Student: The target is a cohesin domain-containing protein from Mycosphaerellales.

Target sequence: MRNAAVITSALSLLAASASARIIAIAAPRTVAAGSTVVLQIIAEDDIQANQDVAISFGLESGKAIPNSLGQLLTSKFLGPDMSNIADNFTAHVEIPASMPKGKAALTAFLFSLDGAAYEPNTETFELITTVGKFTSSEYVRSG

Starting minibinder: MTEEEKEELKKMYREKIRKFGIFLRILENLLPELSGEDREELEKIIKIAEKQFEKDVEKVMELEKND

Modelled complex:
């Protein structure tokens, strides 16, 4: 175990100070049903009073459903290891083979703890992709 | 508070509760995939989120009770 007492205080501060704020997600403009695709999680440096915990991705044929992921694709823990990353990073998701072709809403829920009181907070990112025969190299960005 | 304002506030808390319920389920399902310090950290986070969820539920119940 690392020097937990000192490092817990410094690790909390280090994790907060090393954390990047997630500001957007990106996905291929077209995604192939039944394939694994790479999503981008776009971050920028921040002076941190909150801590990212997890991000979950869902897909819904047509338009996004308010306060819903649609079909859950995956969830990614953003613990202390992810708090050290100032650059964009990735998540791998499988597109359901049963996903209807056509426009689909990709939604991400970001769960974080805000402030010194560690108040739970949720932020939503949405983009429209197209489910088709192949996954494009071109990406689209939320927001 | 007007009835319209009260209904908007109830709607806001209900949406927050639904979203946090989904998130709690996701966090609990992630827990078996983690070990060591990551698992301990997530367990603490789940407890914090559960307390906030309970506060939000209590707020909605208070608003409905005063109808």

Tutor: All structures and outcomes here are computed predictions, not measurements.

Student: The first round mutates the binder's L to F at position 30, in helix 1. What happens?

Tutor: That is predicted to diminish binding. Neither version has a reliable placement on the target, so contacts cannot explain why. The starting design remains the running best.

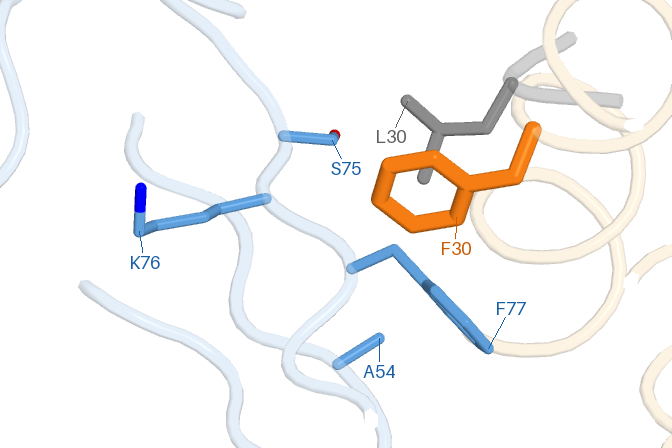
L to F at position 30 near target S75 and F77, with the old side chain gray, the new one orange and target residues blue. Throughout, dashed lines are the polar contacts of just the one model drawn; a bond that most other predictions lack is treated as absent in the text.

Student: And L to H at position 30?

Tutor: Predicted binding is diminished here too. The placement stays uncertain with this more polar ring, and L stays.

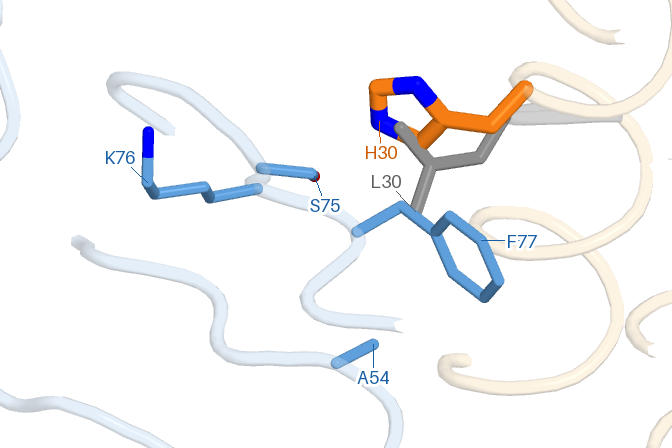
L to H at position 30, with target S75 and F77.

Student: What about I to F at position 48, in helix 2?

Tutor: Predicted binding is essentially unchanged. The model now places the ring against target L113 and Y118, but that brings no clear advantage, so I48 is retained.

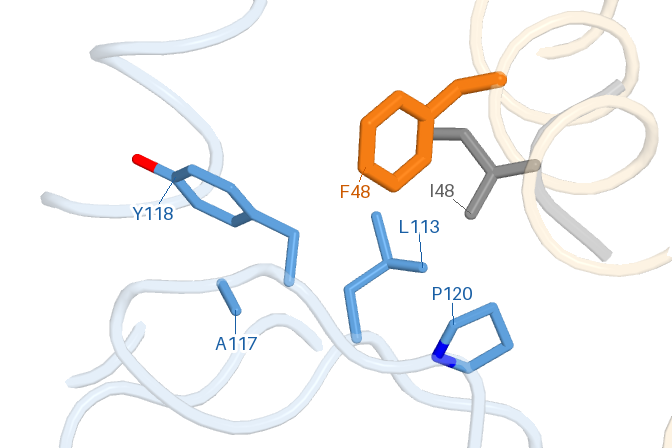
I to F at position 48, with target L113 and Y118.

Student: How does F to Q at position 20, in helix 1, fare?

Tutor: It is predicted to boost binding and becomes the running best. The binder now has a defined placement, yet Q20 makes no consistent target contact. The benefit may be indirect, perhaps from removing a greasy ring that favored competing arrangements.

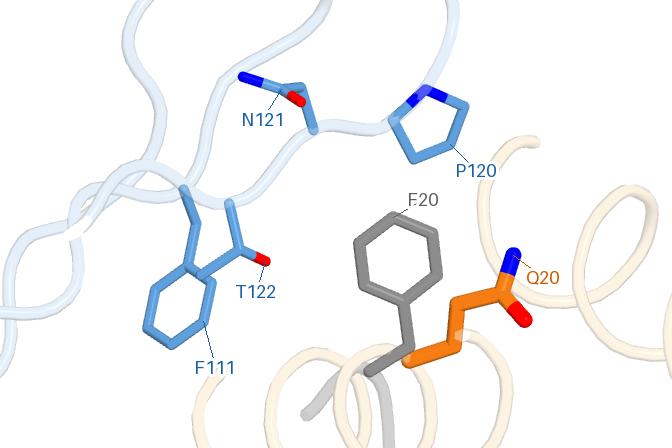
F to Q at position 20, with target F111 and P120.

Student: Then F to L at position 23?

Tutor: The prediction is diminished binding. Binder F23 rests against target F111 and P120, whereas L leaves the docking uncertain. A broad aromatic face probably covers those rings better, so F stays.

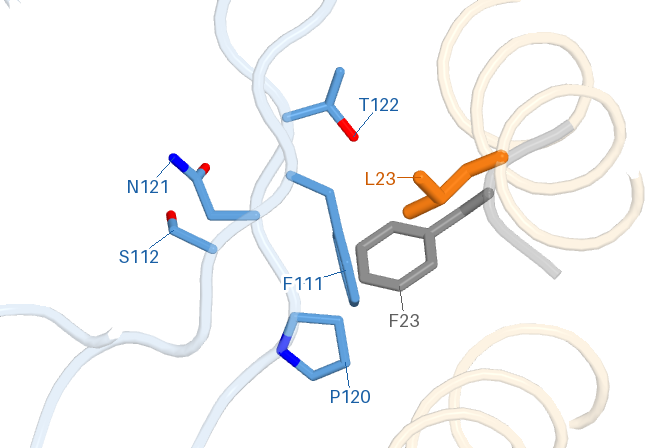
F to L at position 23, with target F111 and P120.

Student: What does E to K at position 15 do?

Tutor: Reversing this charge is predicted to diminish binding, and it is dropped. Binder E15 hydrogen-bonds to N67 in a target loop, while K merely lies against it. The lost bond or the changed charge could be responsible.

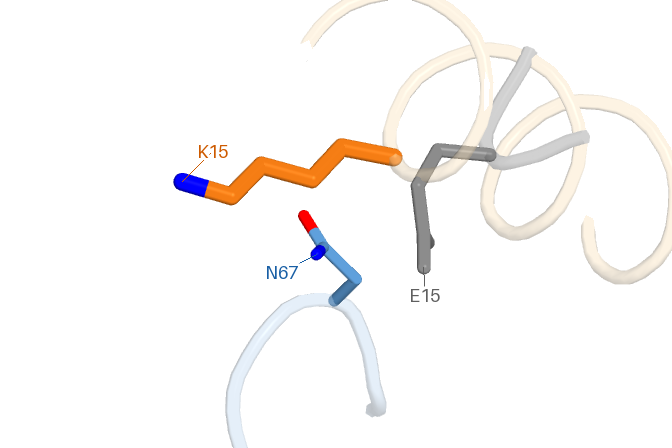
E to K at position 15, with target N67.

Student: And Q to L at position 52, in helix 2?

Tutor: Binding is predicted to diminish, so Q remains. Both side chains touch target P120, but with L, binder I48 loses contact with target L113. The mutation may shift the neighboring helical turn.

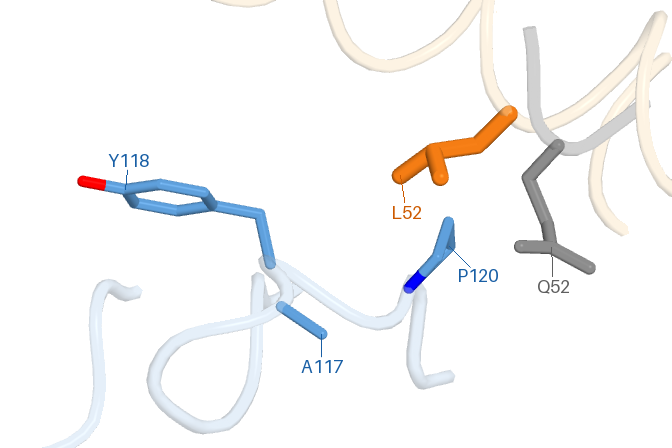
Q to L at position 52, with target Y118 and P120.

Student: What comes of L to W at position 27, in helix 1?

Tutor: It is predicted to diminish binding sharply and is discarded. Binder L27 sits on V53 in a target strand, and with W no dependable arrangement emerges. The double ring is probably too bulky there.

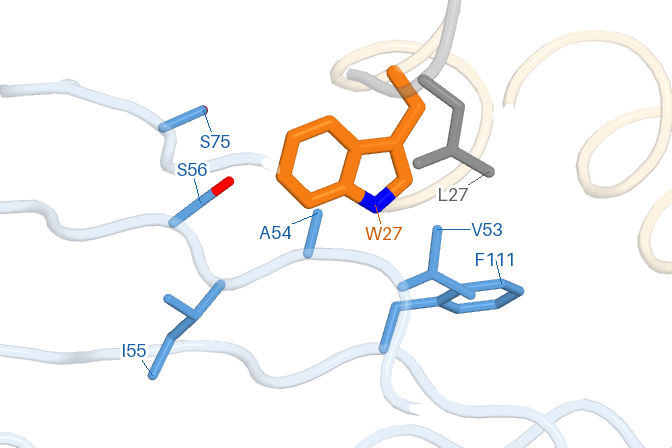
L to W at position 27, with target V53 and A54.

Student: How about D to W at position 38, in helix 2?

Tutor: Expected binding diminishes, and D stays. Binder D38 lies against target F77. Although W could in principle stack on that ring, the placement becomes uncertain, perhaps because a large residue fits poorly.

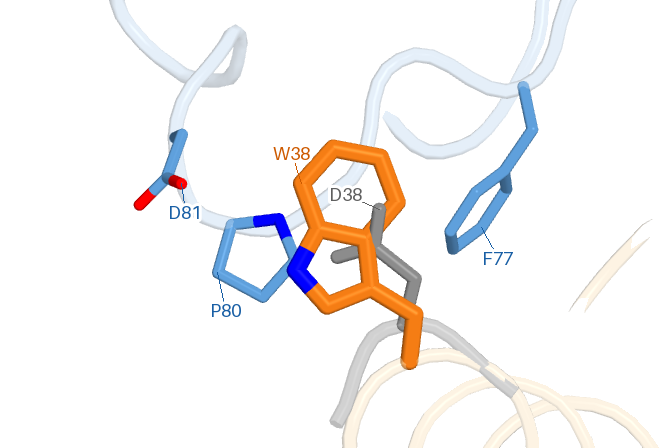
D to W at position 38, with target F77, P80 and D81.

Student: What follows from R to S at position 18, in helix 1?

Tutor: Predicted binding holds about level, and the running best keeps R. Binder R18 hydrogen-bonds to the backbone of target N67, which the short S only grazes. Binder E15 loses its bond to N67 too, suggesting that these polar links contribute little.

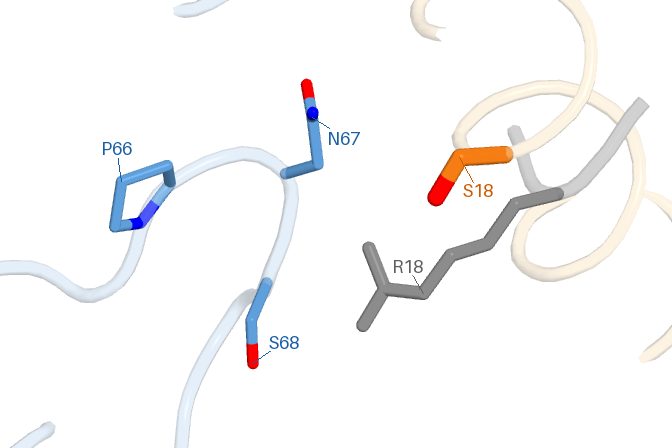
R to S at position 18, with target N67.

Student: And L to A at position 34, in the binder's loop?

Tutor: Shortening it is predicted to diminish binding, so L is kept. L34 leans on target F77, and with A the docking is unresolved. A methyl group likely cannot supply the same hydrophobic cover.

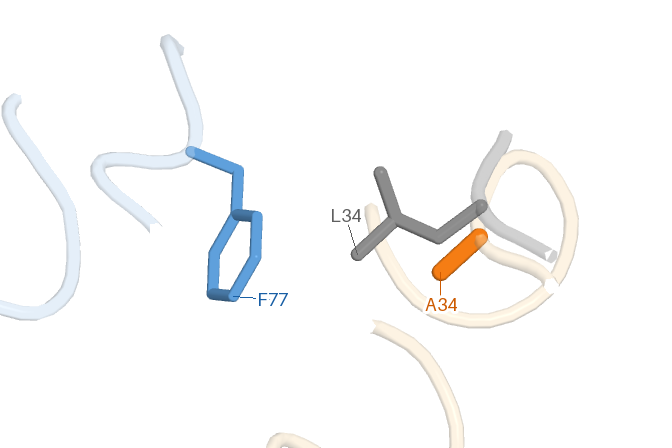
L to A at position 34, with target F77.

Student: What about D to Y at position 38?

Tutor: This is predicted to diminish binding and is set aside. Y keeps the contact with target F77, reaches P80 and hydrogen-bonds to D81, but binder E41 loses its hydrogen bond to target Q51. As with W, bulk here may disturb the surrounding fit, so added contacts need not help.

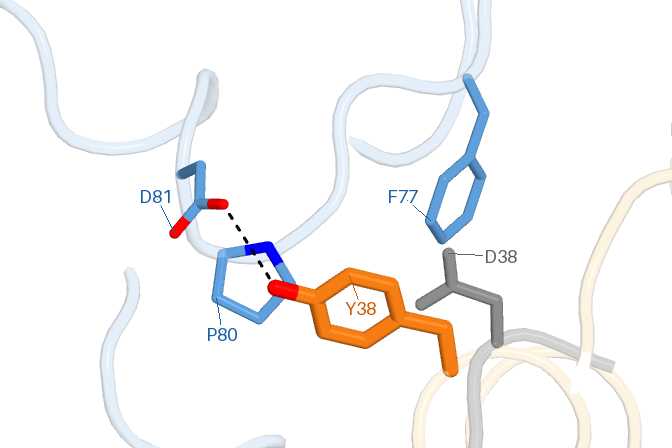
D to Y at position 38, with target F77, P80 and D81.

Student: What happens with A to V at position 49, in helix 2?

Tutor: A large boost in binding is predicted, making this the running best. A scarcely reaches target P120, while V packs against it, plausibly filling a hydrophobic gap. Binder I22 also gains contact with target F111, although binder E15 loses its hydrogen bond to target N67.

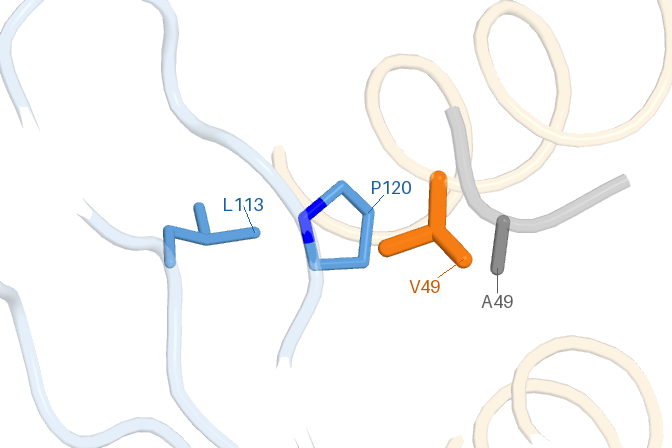
A to V at position 49, with target L113 and P120.

Student: With V49 present, how does L to F at position 30 do?

Tutor: It is predicted to diminish binding greatly, so L stays. Binder L30 nestles against target S75 and F77, and F leaves no trustworthy placement. Together with the earlier F and H results, this suggests that the site suits a flexible aliphatic chain better than a rigid ring.

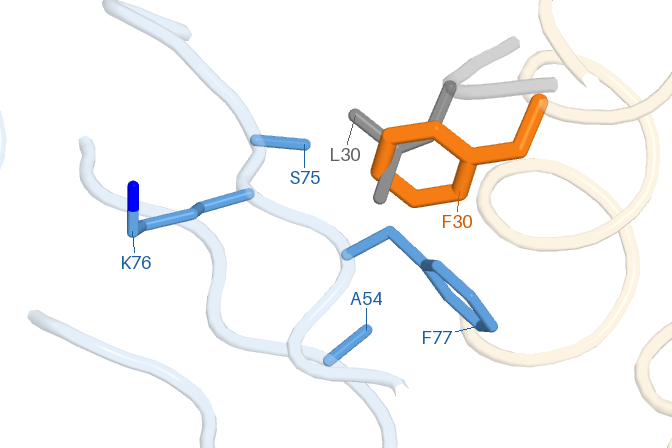
L to F at position 30, with target S75 and F77.

Student: This round combines K to L at position 6, I to Y at position 22, and E to Y at position 41. What is the result?

Tutor: Together they are predicted to boost binding, and all enter the running best. Position 6 has no lasting target contact either way. Binder Y22 keeps the contacts of I with target F109 and F111 and adds L69. Binder E41 touches target P80, while Y41 also spans F77 and G79. Wider aromatic coverage may help, but no single mutation can be credited.

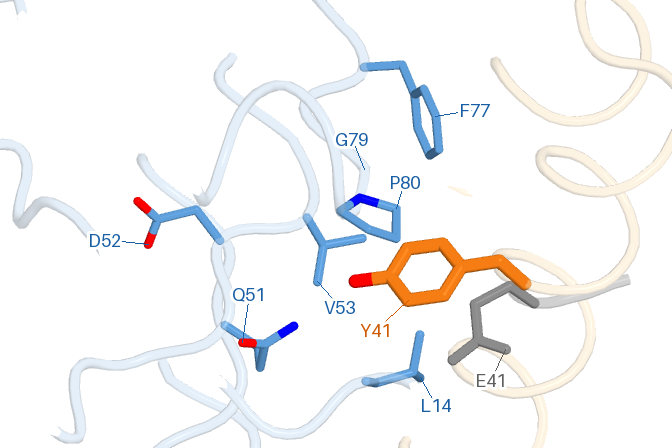
E to Y at position 41, with target F77, G79 and P80.

Student: And F to G at position 23, I to Q at position 45, and Q to E at position 52, together?

Tutor: Predicted binding diminishes steeply, and none is kept. Beforehand, binder F23 covers target F111, S112 and P120, binder I45 meets target V53 and L113, and binder Q52 touches target P120. Afterward the placement is uncertain. G removes a ring and can destabilize a helix, Q makes a hydrophobic contact polar, and E adds charge, but their effects cannot be separated.

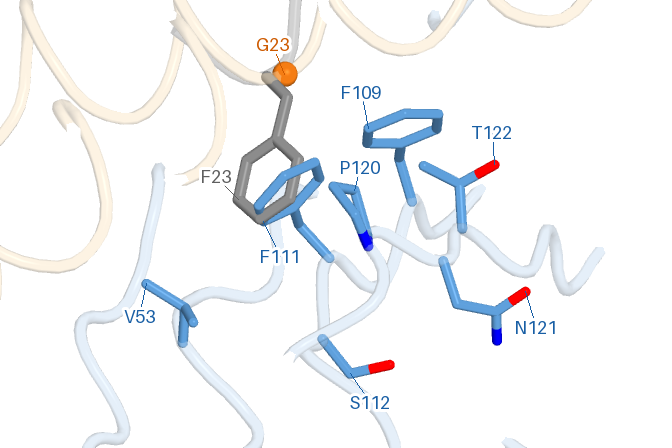
F to G at position 23, with target F111, S112 and P120.

Student: What about I to V at position 45?

Tutor: That is predicted to boost binding and is carried forward. Both residues contact target V53 and L113, so the contacts do not explain the gain. The smaller V may simply fit more comfortably.

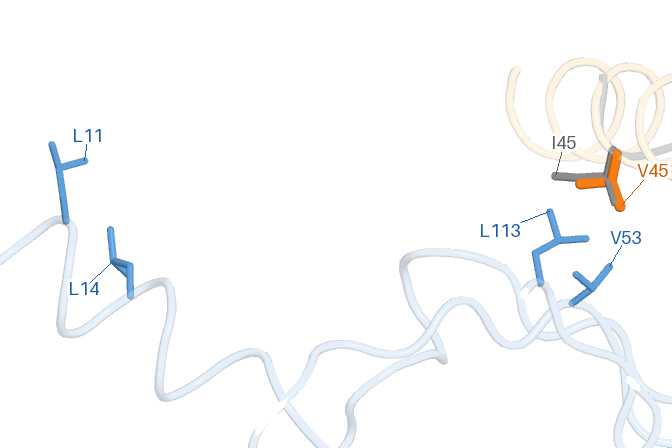
I to V at position 45, with target V53 and L113.

Student: Which design is best overall?

Tutor: This last one, with a confidently modelled interface and far stronger predicted binding than the start. It carries L6, Q20, Y22, Y41, V45 and V49.

Final sequence: MTEEELEELKKMYREKIRKQGYFLRILENLLPELSGEDREYLEKVIKIVEKQFEKDVEKVMELEKND

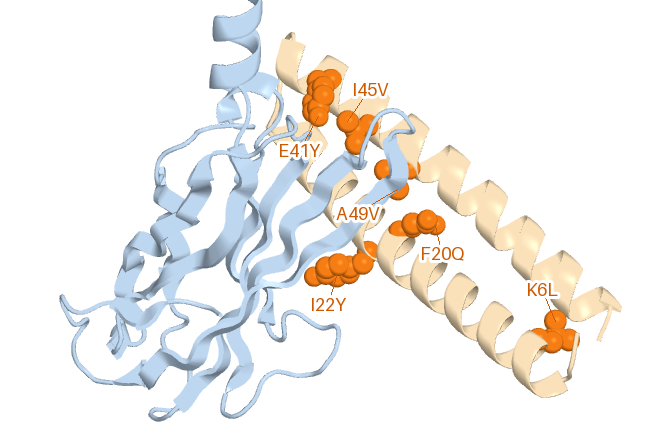
The final complex, with the target pale blue, the binder pale orange and side chains that differ from the start as orange spheres.

Student: So what does this target want from a binder?

Tutor: The predictions favor closely fitted hydrophobic coverage of its strands. From binder helix 1, aromatic F23 covers target F111 and P120, while aliphatic L27 meets target V53 and L30 meets target S75. The binder's L34 and L42 cover target F77. From helix 2, small branched V45 suits target V53 and L113, and V49 suits target P120, with binder I48 and Q52 alongside. Binder Y22 and Y41 extend the coverage, though they are supported only as part of a combination.

Polar Q is favored over F at binder position 20. Binder K16 forms an untested salt bridge with target E119, while hydrogen bonds to target N67 appear dispensable.

The predictions argue against bulky rings at binder positions 27, 30 and 38, even though binder D38 sits near the like-charged target D81. They also disfavor shrinking F23 or L34, and placing K at position 15 or L at position 52.